User: The target is a DUF3224 domain-containing protein from Acidobacteriota: MNGTYQYNFTGKFKGTSNEIKILALGKGKIKLAFDLTYPYIDATGGLTANVGTLEGIADISGDIATYSSNEFGDCKITITFVKPGTIEATQYGGSACGFGHNVSANGTYKKVTGVKPKI

The starting binder is a nanobody: QVQLVESGGGLVQAGGSLRLSCAASGFTVSEKTMYWYRQAPGKEREWVAAISSRYGFTEYADSVKGRFTISRDNAKNTVYLQMNSLKPEDTAVYYCYVSKGRFYWGQGTQVTVSA

Folding the sequences together gives this model.
Amino acid sequence: MNGTYQYNFTGKFKGTSNEIKILALGKGKIKLAFDLTYPYIDATGGLTANVGTLEGIADISGDIATYSSNEFGDCKITITFVKPGTIEATQYGGSACGFGHNVSANGTYKKVTGVKPKI
Amino acid sequence: QVQLVESGGGLVQAGGSLRLSCAASGFTVSEKTMYWYRQAPGKEREWVAAISSRYGFTEYADSVKGRFTISRDNAKNTVYLQMNSLKPEDTAVYYCYVSKGRFYWGQGTQVTVSA
């Protein structure tokens, strides 16, 4: 489960990604780092993005890790380990996770490295 | 341990400029997305600007777009907020913020914009 997982954008946003780093801590705990974007083309024709980052400890039971926070409102994100090298992230609470406009953790992420991440 | 220390606040007339600094220790600013927030008297803390770790994207609240610029100096491990064309409604305590295992806020620096 340790590693860096990415959701890669396509088309004109190729080269940008959403990223989740996972570090197992033992005792039913994992450390998570989200580095998320909502890429778009601005009024000048340039590539930019709204952004969202979040780091913290989640509780893991079986194949599901749950992160929760109330720093910006009621924020809940689940990470499901659906198969080796693949996770599914589901965000609840909309903008309550402190992310920029349209930024979401939602999606299927593929492991790009198993190296223990620096979080 | 992570520490954020803001400076550069002060009193300025409307139309003036200030540059805020956020000196960071305990982590490398280029490795984290860094944020500025502000809190006016009697109001909730509101987001102002962000600078992305991986891509260098900058993002601004609509109320400050075109007037404020976030940047960083990796050699000094410092994030800046250049504030131009200041308005009385920009009066607030400005906070630097990072998420690194938990939520870290600086102590804040007061910006007061007089008419």

Where do they meet?

Advisor: The site covers target strands carrying S17, E19, D35, T37 and L47 through E55, plus loop residues including T16, E71 and F72. Numbering is sequential along each chain, with no antibody scheme. All structures and binding effects here are computed, not measured, and may be mistaken.

User: Tell me whether the R54K/F103H candidate gains or loses affinity for the target.

Advisor: It loses a great deal of predicted affinity and has no reliable pose. Binder R54, in CDR2, normally forms salt bridges with target E19 and D35, while F103, in CDR3, packs against target L54, S69, E71 and F72. Lysine offers fewer hydrogen-bond donors and histidine is more polar than phenylalanine, so either could be responsible.

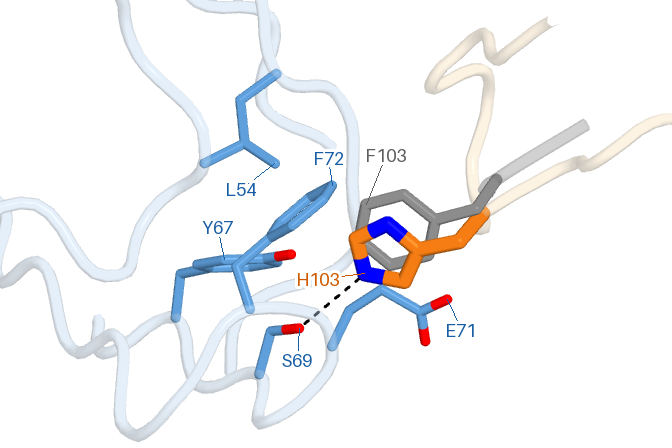
F103H beside target L54, S69, E71 and F72, with the old side chain gray, the new one orange and target residues blue. These views use one predicted model apiece and draw its polar contacts as dashes; a bond that most other predictions lack is treated as absent in the text.

User: After R54Q alone, does the binder bind more or less avidly?

Advisor: Much less avidly, the model suggests, with no settled placement. Besides its salt bridges, arginine hydrogen-bonds to target S17 and the backbones of S17 and D35. Shorter, neutral glutamine probably cannot sustain that network.

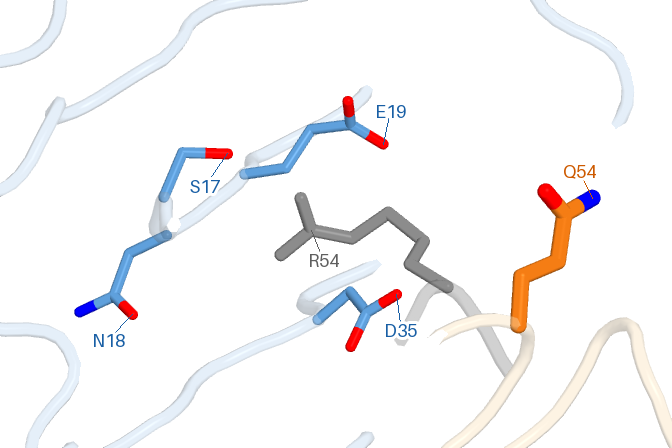
R54Q near target S17, E19 and D35.

User: What is the expected binding outcome of G101R?

Advisor: Probably greatly diminished binding, and the pose becomes uncertain. This CDR3 glycine hydrogen-bonds through its backbone to target E55. Arginine would complement that charge, but may be too bulky or disturb a turn that needs glycine's flexibility.

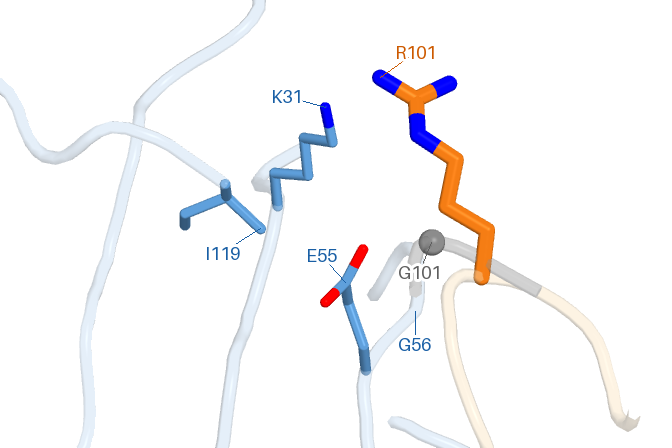
G101R with target K31, E55 and G56.

User: Would you expect Y35N to help this binder engage the target?

Advisor: No, it should hinder engagement. Binder Y35, in CDR1, hydrogen-bonds to the side chain and backbone of target T53. Asparagine is probably too short to do so, and no dependable pose emerges.

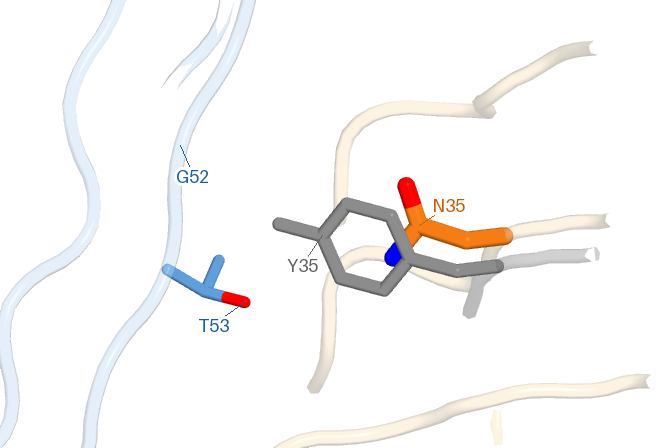
Y35N beside target G52 and T53.

User: Does E59H gain or lose affinity?

Advisor: It is predicted to gain affinity and becomes the best design so far. This CDR2 position still packs against target N50, but trades a hydrogen bond to the V51 backbone for one to N50. Shedding a negative charge may also help against a fairly acidic site.

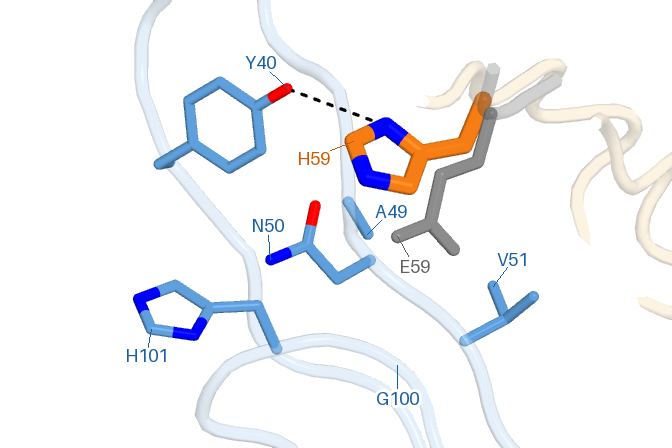
E59H among target A49, N50, V51 and H101.

User: With Y55H/Y97W added to that design, is binding more or less avid?

Advisor: Far less avid in the prediction, with no convincing complex. Binder Y55, in CDR2, packs against target T16 and T37 and hydrogen-bonds to S17; Y97, in CDR3, rests against target F72. One ring shrinks and the other grows, and this candidate cannot separate their effects.

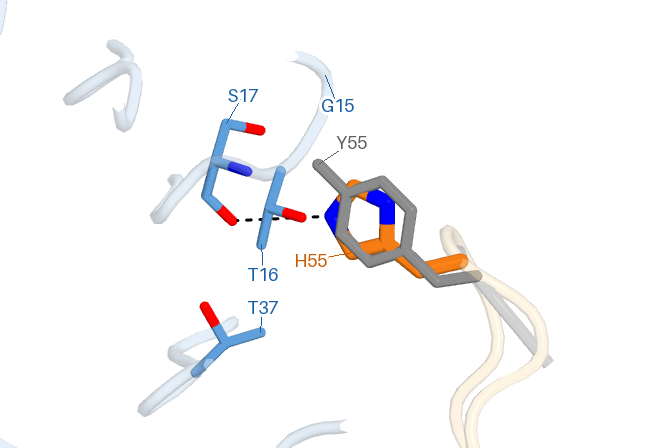
Y55H near target T16, S17 and T37.

User: What outcome is expected from K100F/R102L?

Advisor: Probably much weaker binding, without a trustworthy pose. Both CDR3 residues only graze target E55, so direct contacts explain little. Replacing two positive charges with hydrophobic groups might remove electrostatic attraction or reshape the loop.

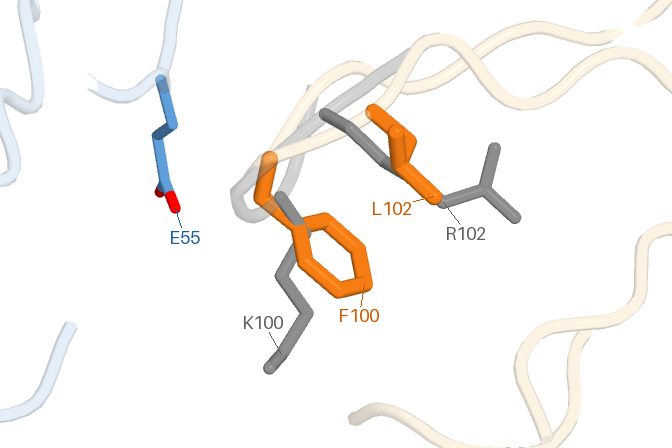
K100F/R102L with target E55.

User: Would you expect Y55H/H59G to help?

Advisor: Yes, it should help, and it becomes the best design so far. Binder H55 keeps the packing on target T16 and the bond to the S17 backbone, but loses T37 and the S17 side chain. G59 gives up N50 and makes no consistent contact. These losses don't explain the gain, and neither mutation can take the credit alone. Since H55 is tolerated here, Y97W looks the likelier problem in the earlier pair.

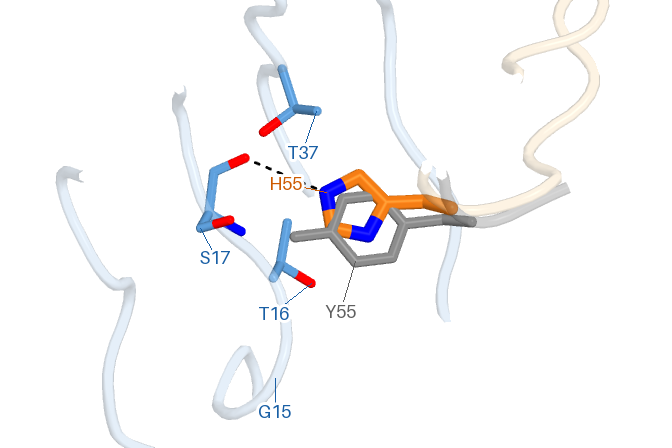
Y55H alongside target G15, T16, S17 and T37.

User: Tell me whether adding K100E gains or loses affinity.

Advisor: It loses predicted affinity. The CDR3 lysine only brushes target E55, but glutamate puts a like charge nearby, which is probably repulsive. Binder framework residue W47 picks up packing on target N50 and G100, apparently without compensating.

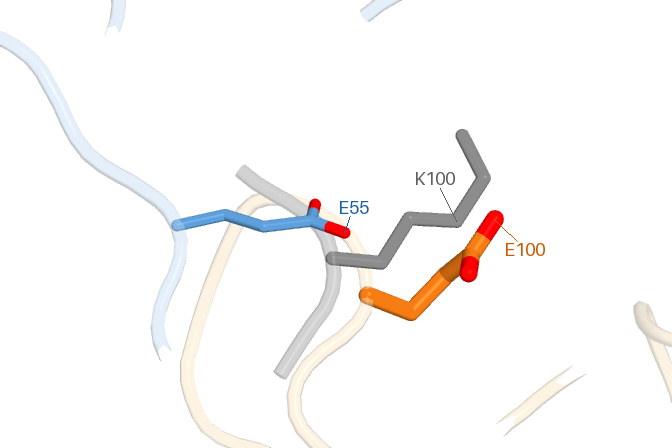
K100E next to target E55.

User: After F57K, is binding more or less avid?

Advisor: Much less avid, according to the model, which cannot place the binder confidently. The CDR2 phenylalanine lies against target L47, T48 and A49. A flexible, charged lysine is probably a poor substitute for a flat ring on this uncharged stretch.

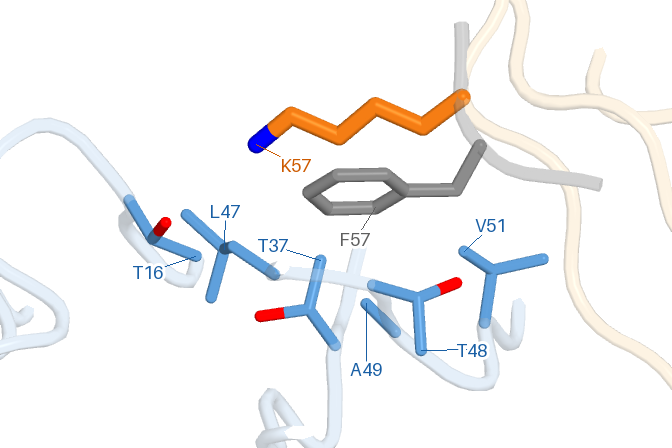
F57K facing target L47, T48, A49 and V51.

User: What is the expected outcome of R54H/Y97R?

Advisor: Probably a steep drop in binding, with no clear pose. Histidine lacks the reach and dependable charge that binder R54 brings to target E19 and D35, and arginine replaces the aromatic ring against target F72. Either could account for it.

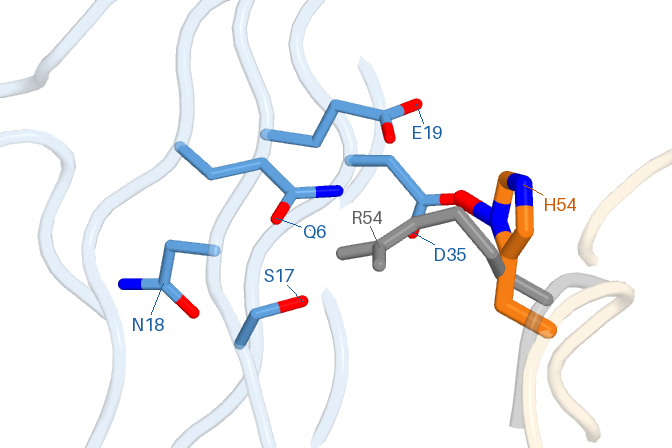
R54H near target S17, E19 and D35.

User: Would you expect K100T to help engagement?

Advisor: No, it should hinder it. Threonine, like lysine, makes only glancing contact with target E55, so the contacts don't explain the decline. Together with K100E, it suggests that the positive charge is useful even without a salt bridge.

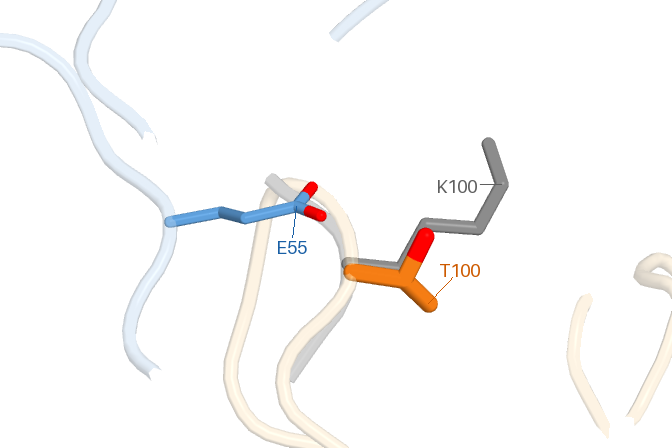
K100T beside target E55.

User: Does T33Q gain or lose affinity?

Advisor: It loses heavily in the prediction, and the binding mode is unresolved. Binder T33, in CDR1, packs against target T53. The longer glutamine may not fit where the two surfaces come close.

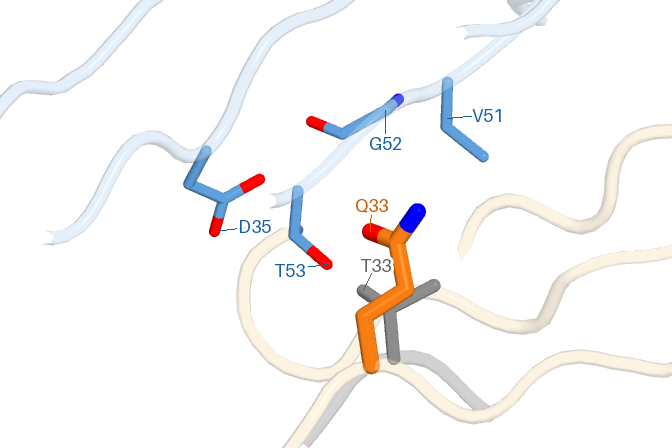
T33Q with target D35, V51, G52 and T53.

User: After F103R, does the binder bind more or less avidly?

Advisor: Far less avidly, the model suggests, and no credible pose remains. The CDR3 ring normally nestles among target L54, S69, E71 and F72. Although arginine might pair with E71, the result suggests that this spot needs nonpolar packing more than a complementary charge.

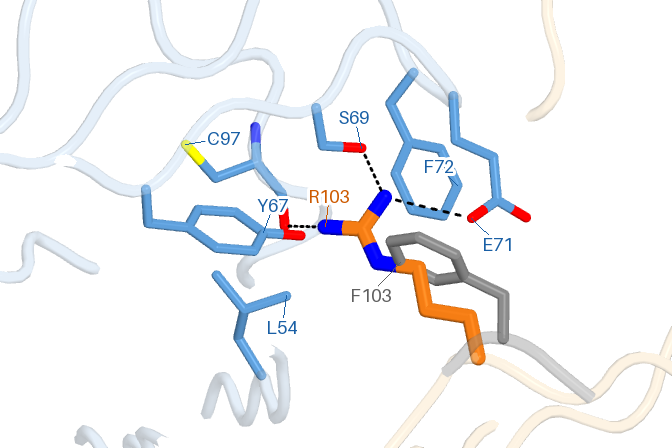
F103R among target L54, Y67, S69, E71 and F72.

User: What binding outcome is expected for R54T/F57E?

Advisor: Probably severely diminished binding, with the pose in doubt. CDR2 gives up both the arginine that pairs with target E19 and D35 and the ring covering L47 through A49, while acquiring a negative charge. Both positions have fared badly when mutated alone, so both may contribute.

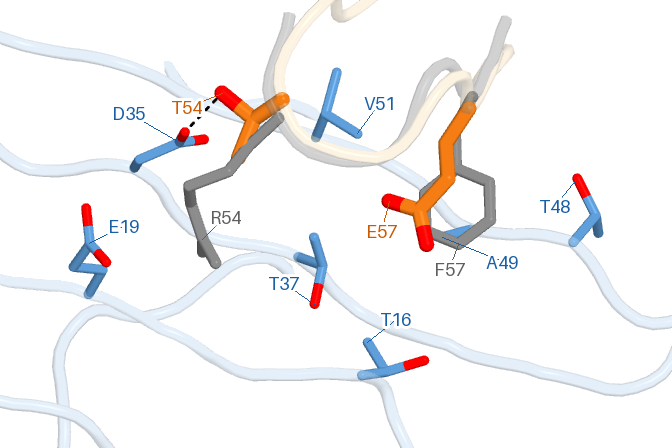
R54T/F57E near target E19, D35, T48 and A49.

User: Would you expect S99Y to help?

Advisor: No, it should hinder engagement considerably. Tyrosine keeps this CDR3 position's hydrogen bond to the target E55 backbone and adds packing on L54 and E55. Binder W47 also gains target N50, G100 and H101, while binder F103 loses target S69. The ring may crowd F103, but the contacts don't fully explain so large a decline.

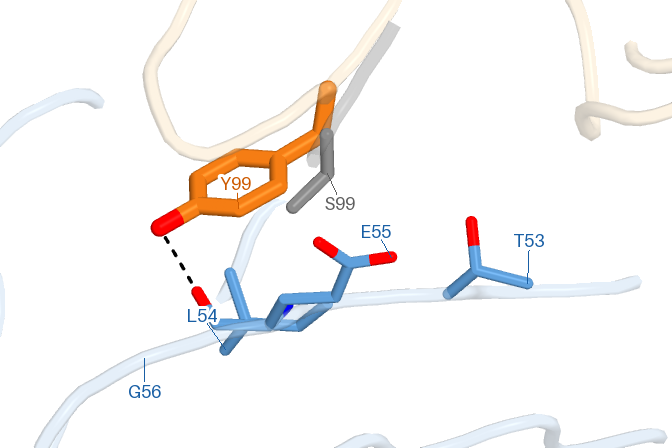
S99Y against target T53, L54 and E55.

User: Tell me whether Y97K gains or loses affinity.

Advisor: It loses much of its predicted affinity, and the model finds no firm placement. Lysine removes the aromatic contact between CDR3 and target F72 and puts a charge beside that nonpolar ring, which is probably costly.

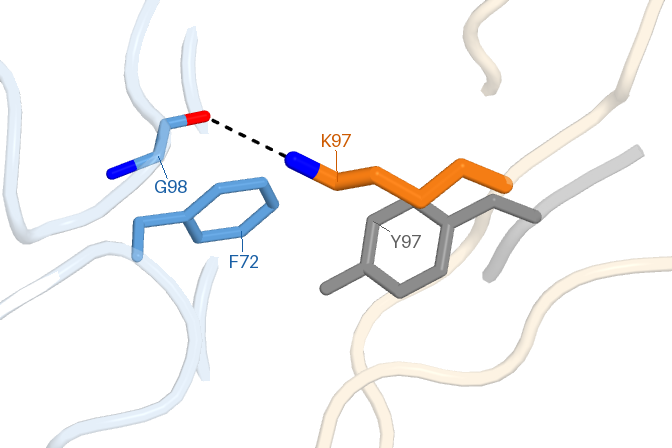
Y97K near target F72 and G98.

User: After S99Q, is binding more or less avid?

Advisor: More avid, by the prediction, so this mutation is kept. Glutamine retains the bond to the target E55 backbone and adds packing on L54 and E55. Binder W47 gains target N50, G100 and H101, while Y35 loses its bond to the T53 side chain. Tyrosine makes the same gains, so the difference may be that slimmer, flexible glutamine fits without pulling F103 off target S69.

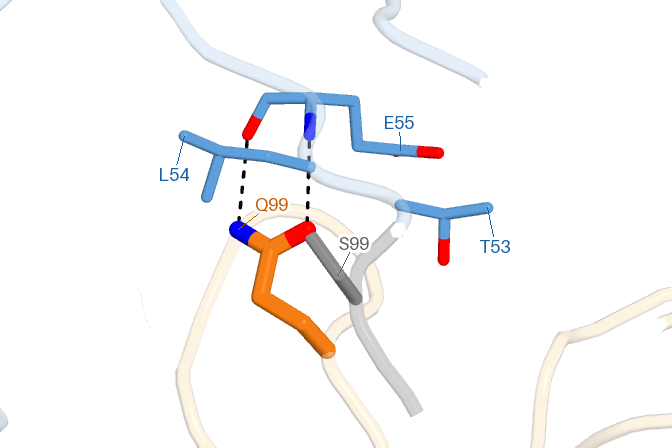
S99Q against target T53, L54 and E55.

User: Which design is best overall?

Advisor: The one carrying Y55H/E59G/S99Q, which has a confidently modelled interface and is predicted to bind far better than the start: QVQLVESGGGLVQAGGSLRLSCAASGFTVSEKTMYWYRQAPGKEREWVAAISSRHGFTGYADSVKGRFTISRDNAKNTVYLQMNSLKPEDTAVYYCYVQKGRFYWGQGTQVTVSA

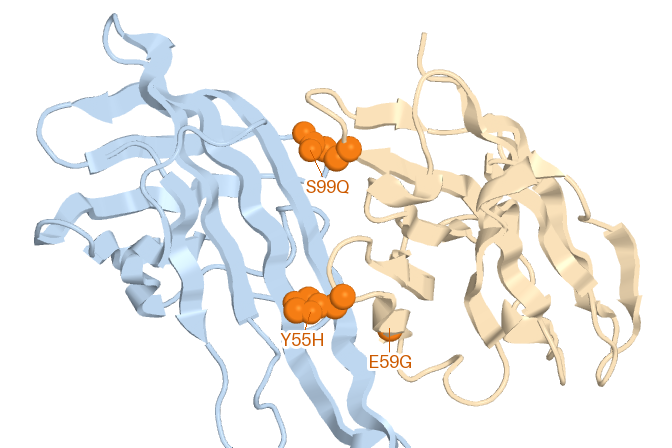
The final complex, with the target pale blue, the binder pale orange and side chains that differ from the start as orange spheres.

User: What does this target want from a binder?

Advisor: The predictions favor arginine at binder position 54, anchored on target D35 and S17 with E19 alongside. They favor aromatic packing on both flanks: F57 over target L47 through A49, and Y97 and F103 around target F72. Between these, compact T33 and long, hydrogen-bonding Y35 suit target T53.

Near target E55, they favor glutamine at binder position 99, a positive charge at 100 and glycine at 101. Histidine at 55 and glycine at 59 do well as a pair. In the final model, binder T58, G59 and Y60 use their backbones to hydrogen-bond with target T48, A49 and N50, which a small residue at 59 may make easier.

The predictions argue against replacing R54, putting charges in place of the rings at 57, 97 or 103, shortening Y35, and placing an acid near target E55. They also disfavor the bulkier residues tried at 33 and 101, and tyrosine at 99, where added contacts alone do not bring better modelled binding.